# Varying a minibinder against a bacterial carrier domain-containing protein

The binder covers a helical patch and neighbouring loops on a bacterial carrier domain-containing protein, where exposed leucines lie among acidic side chains, serines and a histidine.

Target sequence: MTEFTIDDLRRIMRGSAGAEDGERLDGDALDADFADLGYDSLAVLEIHSQIENTFDLTLPDDALSRMRTPRETVSVVNACIGNTGEGE

Starting minibinder, 89 residues: SMMMAARKAVVEVMDYLLEVLEKVEDPEKKRKLYRLILKLRNAFAKKLREGKGLRKLKKYAEGLLEKLKGKSVDEVIEIVEEAIAYLQQ

Predicted structure:
């Protein structure tokens, strides 16, 4: 099963705001809201766009409420990958 | 800097639209608005990366925010569609 990893997210976040913030995704930072990590709405929406483009996904319309932290983001994206892989 | 000022004005538009999106109850309109917000963000980001006409871009974003305030979800959708078309020309 293809998976979305925290390293994948670090790479995307590095391109959106700054390499140093993306590289701090460990420990308690995984549960911090993106806003507390220094990511504004423009940066968060870029992360969503890059996830969709890189993994050929369509994120759910409630992604913003469900992907508030790095940990939640990894979880939601992996759920999307699992559903896409069900075979239509 | 003018880049930072223009970026800030764009962020304020995006913040407002995300607040509107959260309150949308109709699933079809919510899905449509979410996709449009991503498209608008991408169009603005392209202009910011080009770095050309940033004062004009800042003024546009400020005007767009004022146009969006107080509008219904249907009106917001129409205004965002127009903004995307403008930015992509």
């Amino acid at each position: 099963m293809t998976e979305f990893t925290i390293d994948d997210l670090r790479r995307i976040m590095r391109g959106s705001a700054g390499a140093e913030d993306g590289e701090r995704l460990d420990g308690d930072a995984l549960d911090a809201d993106f806003a507390d990590l220094g990511y504004d709405s423009l940066a968060v929406l870029e992360i969503h766009s890059q996830i969709e483009n890189t993994f050929d996904l369509t994120l759910p319309d409630d992604a913003l409420s469900r992907m508030r932290t790095p940990r939640e983001t990894v979880s939601v994206v992996n759920a999307c990958i699992g559903n896409t892989g069900e075979g239509e | 800097s003018m880049m930072m000022a223009a970026r800030k004005a764009v962020v304020e538009v995006m913040d407002y639209l995300l607040e509107v999106l959260e309150k949308v109850e109709d699933p079809e309109k919510k899905r449509k608005l979410y996709r449009l917000i991503l498209k608008l963000r991408n169009a603005f980001a392209k202009k910011l990366r080009e770095g050309k006409g940033l004062r004009k871009l800042k003024k546009y974003a400020e005007g767009l925010l004022e146009k969006l305030k107080g509008k219904s979800v249907d009106e917001v959708i129409e205004i965002v569609e127009e903004a995307i078309a403008y930015l992509q020309q």

All structures and binding outcomes here are computer predictions, not measurements. Each candidate modifies the running best, and its changes carry forward only if it ranks higher. Residues belong to the binder unless marked as the target's.

## P27K and L38K

What do two lysines on helix 2 do?

Prediction: The candidate ranks lower than the start. Leu38 rests against target Leu45, whereas Lys38 pairs with target Glu52, which loses its salt bridge to Arg35. Position 27 stays peripheral, so lost hydrophobic packing is a plausible, unproven cause.

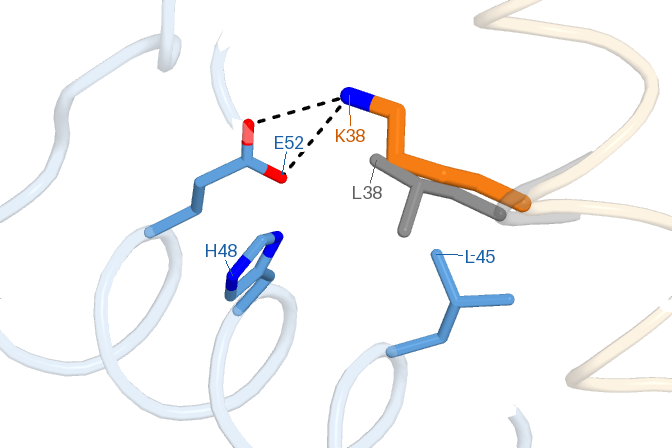
L38K beside target Leu45, His48 and Glu52, with the old side chain gray, the new one orange and target residues blue. Only one of the repeated predictions is pictured each time, with dashes for its possible hydrogen bonds; the text follows the consensus of the predictions, so the two can differ.

## D15N and L21Y

How do an amide and an aromatic ring fare on helix 1?

Prediction: Computed binding goes down. Asn15 keeps the hydrogen bond to target Ser41. Tyr21 reaches further than leucine, engaging target Leu64 and the backbone of target Asp61, but Tyr34 loses that aspartate. The tyrosines may compete.

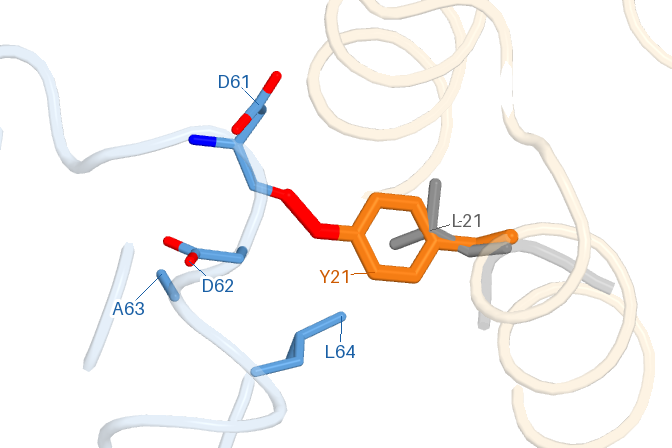
L21Y near target Asp61 and Leu64.

## R35K and N42L

What follows from lysine and leucine on helix 2?

Prediction: The pair is predicted to be deleterious. Arg35's salt bridge to target Glu52 and Asn42's hydrogen bond to target Ser49 both disappear, with no firm replacement.

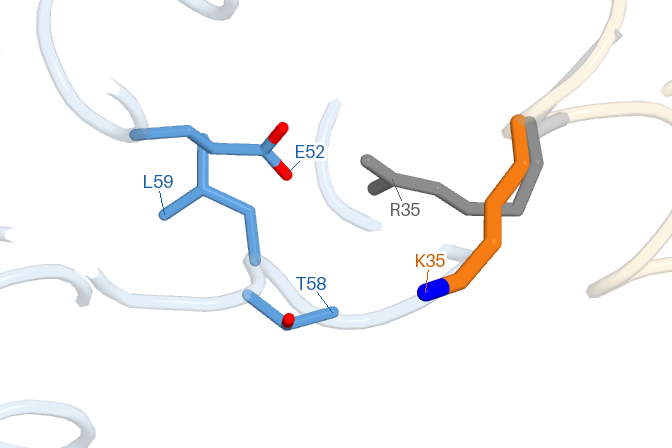
R35K near target Glu52 and Thr58.

## R7M and L38A

What if both contacting helices change together?

Prediction: The candidate ranks far lower, and its placement is uncertain. Methionine cannot reproduce Arg7's salt bridge to target Asp40, and alanine offers target Leu45 less surface than leucine. Either loss could matter.

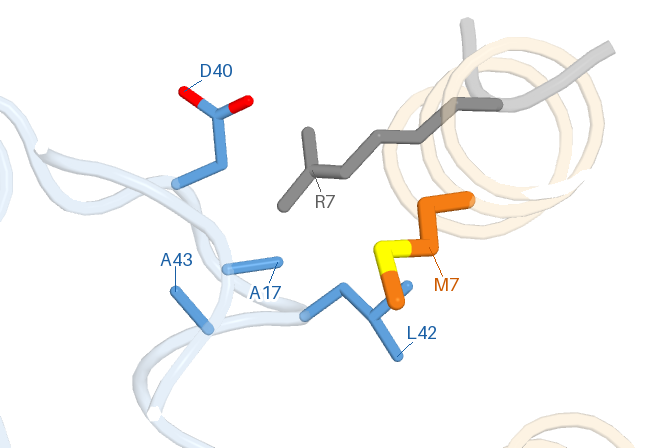
R7M with target Asp40 and Leu42.

## A5R

Does arginine early in helix 1 matter?

Prediction: It is predicted to be neutral and is not kept. Neither side chain engages the target consistently, so the added charge apparently finds no partner.

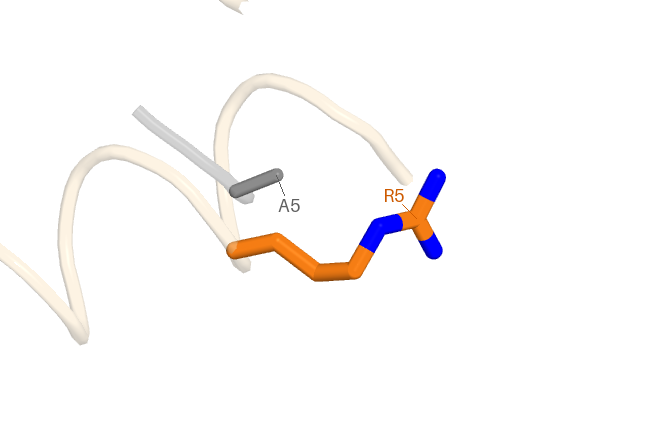
A5R, with no target residue close enough to draw.

## V11M

How does methionine compare with valine here on helix 1?

Prediction: Computed binding drops sharply. Val11 nestles against target Asp40 and Leu42, while methionine yields no reliable complex. The longer chain probably overfills a tight space.

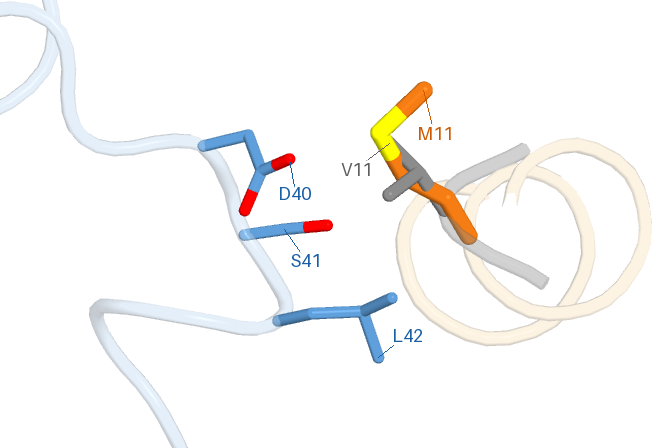
V11M beside target Asp40, Ser41 and Leu42.

## V11M and L21V

What if that methionine comes with a smaller residue further along helix 1?

Prediction: The pair is predicted to be very harmful, again with no dependable placement. Leu21 only grazes target Asp61 and Leu64, and shortening it fails to offset V11M.

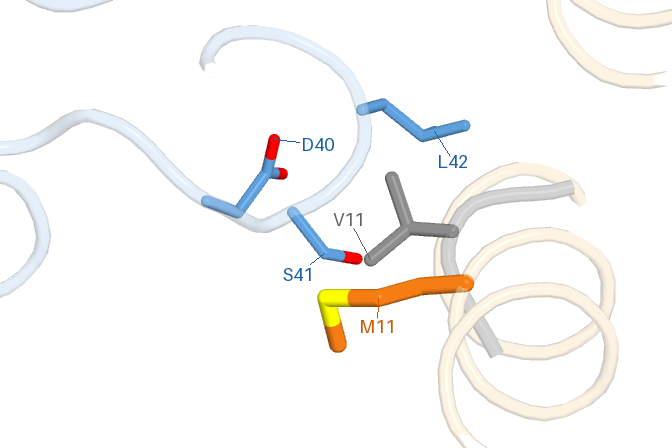
V11M in the double variant, near target Asp40 and Leu42.

## V10E

What does glutamate do at this helix 1 position?

Prediction: It is predicted to be beneficial, and the candidate becomes the running best. Like valine, Glu10 lies against target Leu42, which Met14 now also touches, while some packing elsewhere is lost. Glutamate may pack through its carbons and leave its charge in water, though the contacts do not clearly explain the gain.

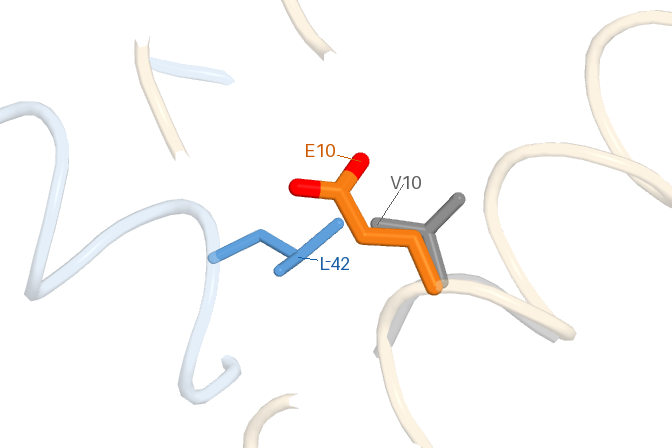
V10E next to target Leu42.

## R7N and E10Y

How do asparagine and tyrosine fare one turn apart?

Prediction: The candidate ranks far lower, with no trustworthy bound arrangement. Both original residues touch target Leu42, and Arg7 pairs with target Asp40. Lost charge, added bulk or both may be responsible.

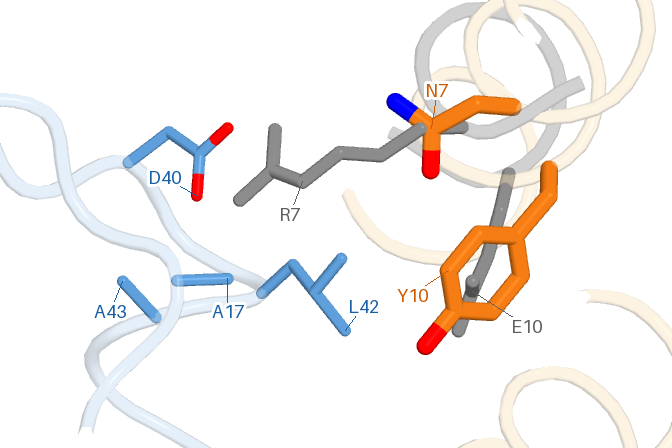
R7N and E10Y near target Asp40 and Leu42.

## E10I

How does isoleucine compare with glutamate?

Prediction: Computed binding falls. Ile10 still touches target Leu42, but Met14 no longer does. Both branched hydrophobic residues tried here trail glutamate, suggesting a partly exposed site.

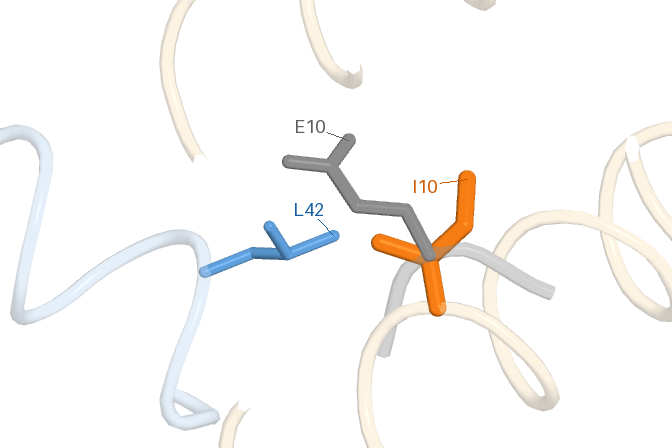
E10I next to target Leu42.

## R41A

What happens when this helix 2 arginine shrinks to alanine?

Prediction: The change is predicted to be harmless, leaving the running best as it is. Ala41 retains contact with target Leu45 but gives up target Leu42 and the salt bridge to target Glu46. New packing by Val11, Leu18 and Ala45 may compensate.

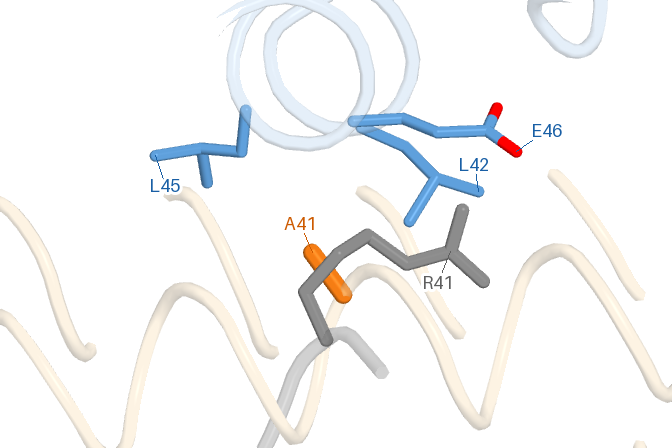
R41A with target Leu42, Leu45 and Glu46.

## R35Q and R41A

What if glutamine at position 35 accompanies that alanine?

Prediction: The candidate ranks higher, and both changes carry forward. Gln35 replaces the salt bridge to target Glu52 with a hydrogen bond, while Ala41 sits against target Leu45. Since R41A alone is neutral, glutamine appears to supply the gain in this background.

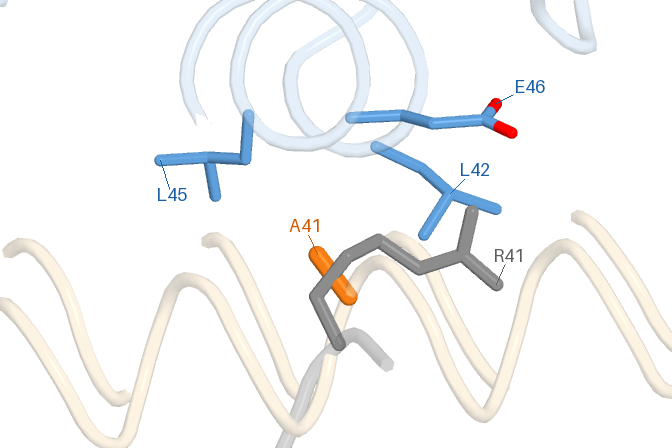
R41A in the double variant, near target Leu42, Leu45 and Glu46.

## R31D and Y34Q

How do an acid and an amide fare on helix 2?

Prediction: They are predicted to be strongly deleterious. Arg31 leans on target Asp61, which Asp31 scarcely reaches and may repel. Gln34 bonds to the backbone of target Pro60 but lacks tyrosine's ring and its hydrogen bond to target His48.

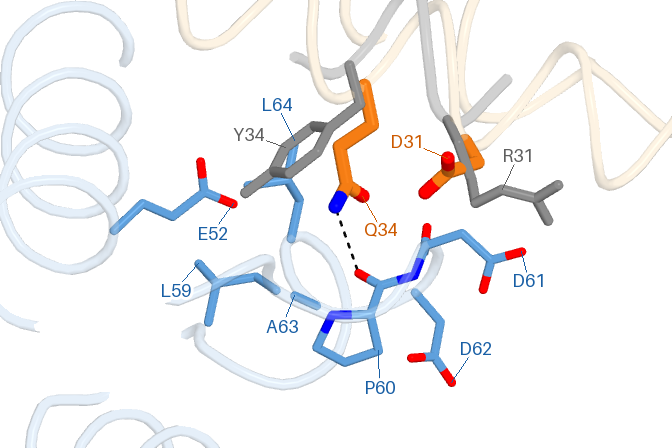
Y34Q and R31D near target Leu59, Pro60 and Asp61.

## L18I and N42T

What does a beta-branched residue on each contacting helix do?

Prediction: Computed binding goes up, giving a new running best. Ile18 keeps target Leu64 but releases target Leu45. Thr42 hydrogen-bonds to target Ser49, whereas Asn42 in the previous running best bonds to target Gln50. The two contributions cannot be separated.

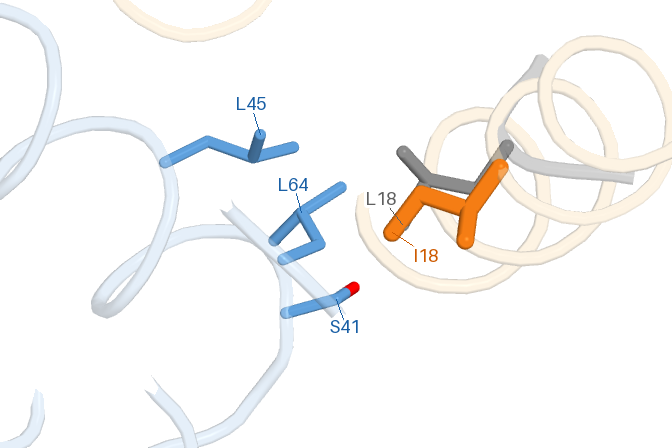
L18I with target Ser41, Leu45 and Leu64.

## L48V

Does a shorter side chain late in helix 2 matter?

Prediction: The candidate ranks about level and is set aside. Leu48 merely brushes target Leu42, so losing that contact with valine probably costs little.

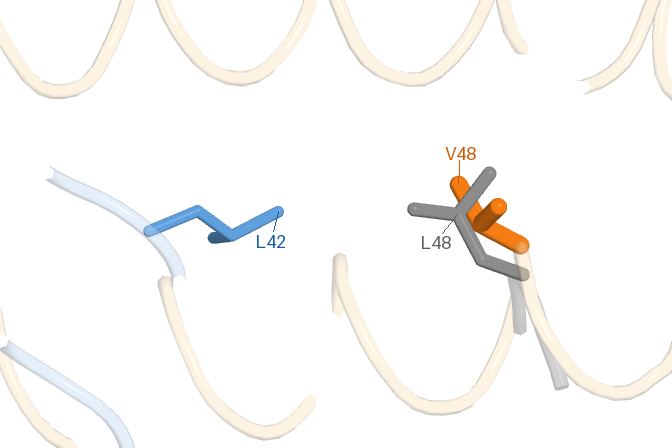
L48V near target Leu42.

## Q35R

What happens when arginine returns to position 35?

Prediction: The reversal is predicted to be harmful. The salt bridge to target Glu52 returns, but Tyr34 loses target Pro60 and Leu38 loses target His48. Smaller glutamine may let its neighbours settle better.

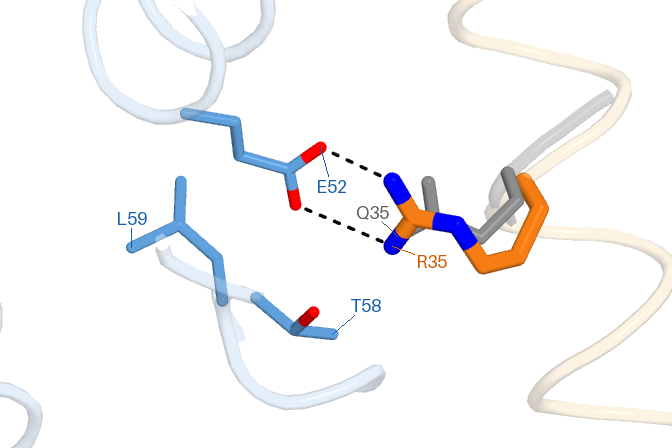
Q35R beside target Glu52, Thr58 and Leu59.

## V11T and M14W

How do threonine and tryptophan fare on helix 1?

Prediction: This is a much poorer predicted binder. Polar Thr11 nearly loses valine's contact with target Asp40. Where Met14 touches target Leu45, Trp14 also spreads onto target Ser41 and Leu42. Wider contact need not mean better fit, though either change could be responsible.

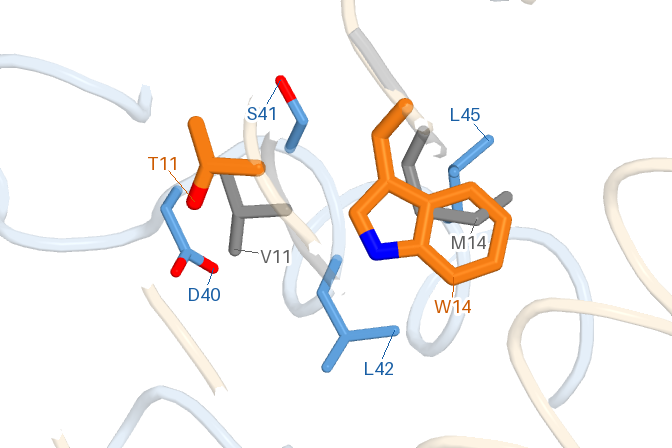
M14W and V11T with target Asp40, Ser41, Leu42 and Leu45.

## Y34K and I79K

What do lysines on helices 2 and 4 do?

Prediction: Computed binding falls steeply. Lys34 trades tyrosine's contacts for target Leu45 and Glu52, and the binder shifts, separating Arg7 and Val11 from target Asp40. Position 79 stays outside the interface, although lysine there might disturb the fold.

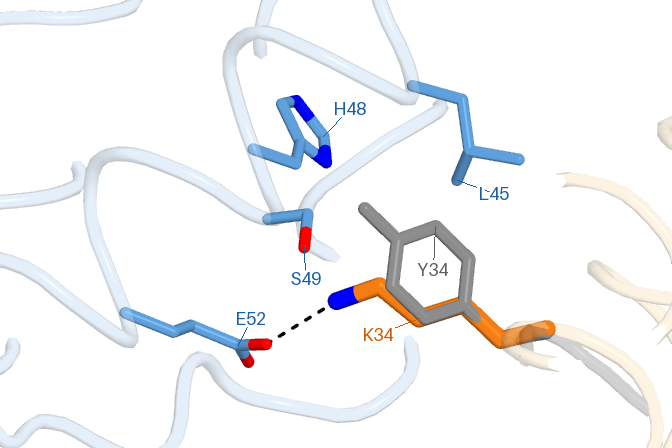
Y34K near target Leu45, His48 and Glu52, with the old binder laid onto the new pose.

## Y34T and L38F

What if the aromatic ring moves one turn along helix 2?

Prediction: The candidate ranks far lower. Thr34 loses tyrosine's hold on target His48 and the target loop from Leu59 to Asp61. Phe38 keeps target Leu45 and His48 and swaps target Ser49 for Glu52, apparently without making up for the missing tyrosine.

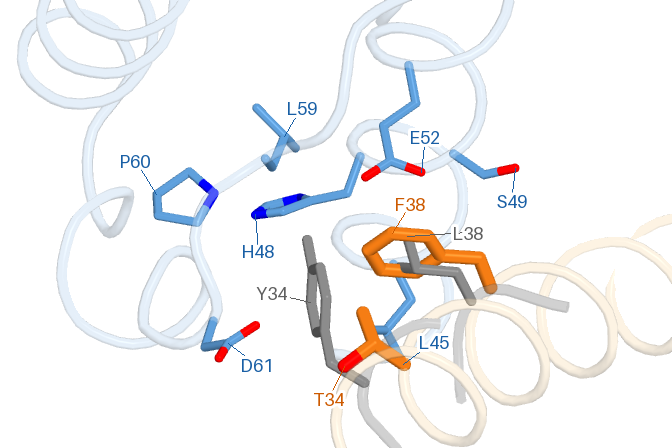
L38F and Y34T with target Leu45, His48, Glu52 and Pro60.

## The final design

The overall best is the L18I and N42T candidate, which also carries V10E, R35Q and R41A. It ranks far above the start, with a confidently predicted interface.

Final sequence: SMMMAARKAEVEVMDYLIEVLEKVEDPEKKRKLYQLILKLATAFAKKLREGKGLRKLKKYAEGLLEKLKGKSVDEVIEIVEEAIAYLQQ

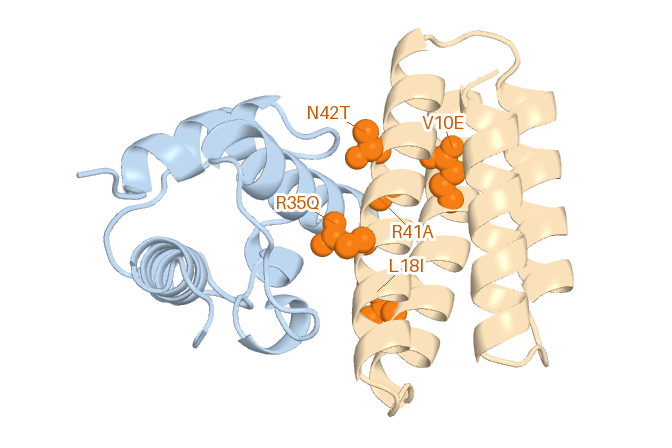
The final complex, target pale blue and binder pale orange, with side chains that differ from the start as orange spheres.

## What this target wants

The predictions favor moderately sized hydrophobic cover at the centre: Met14, Ile37, Leu38 and a small Ala41 around target Leu45, with Ile18 on target Leu64. On one side, they favor Arg7 and compact Val11 at target Asp40, with glutamate at position 10. On the other, they favor Tyr34, which bonds to target His48 and lies along the nearby loop, although Arg7, Tyr34 and Leu38 are only varied in pairs.

Polar partners complete the modelled interface: Asp15 for target Ser41, Gln35 for target Glu52, Thr42 for target Ser49 and Arg49 for target Glu46. The predictions disfavor methionine at 11 and combinations that replace Arg7, Tyr34 or Leu38. Even on this acidic surface, they prefer neutral glutamine to a salt-bridging arginine at 35.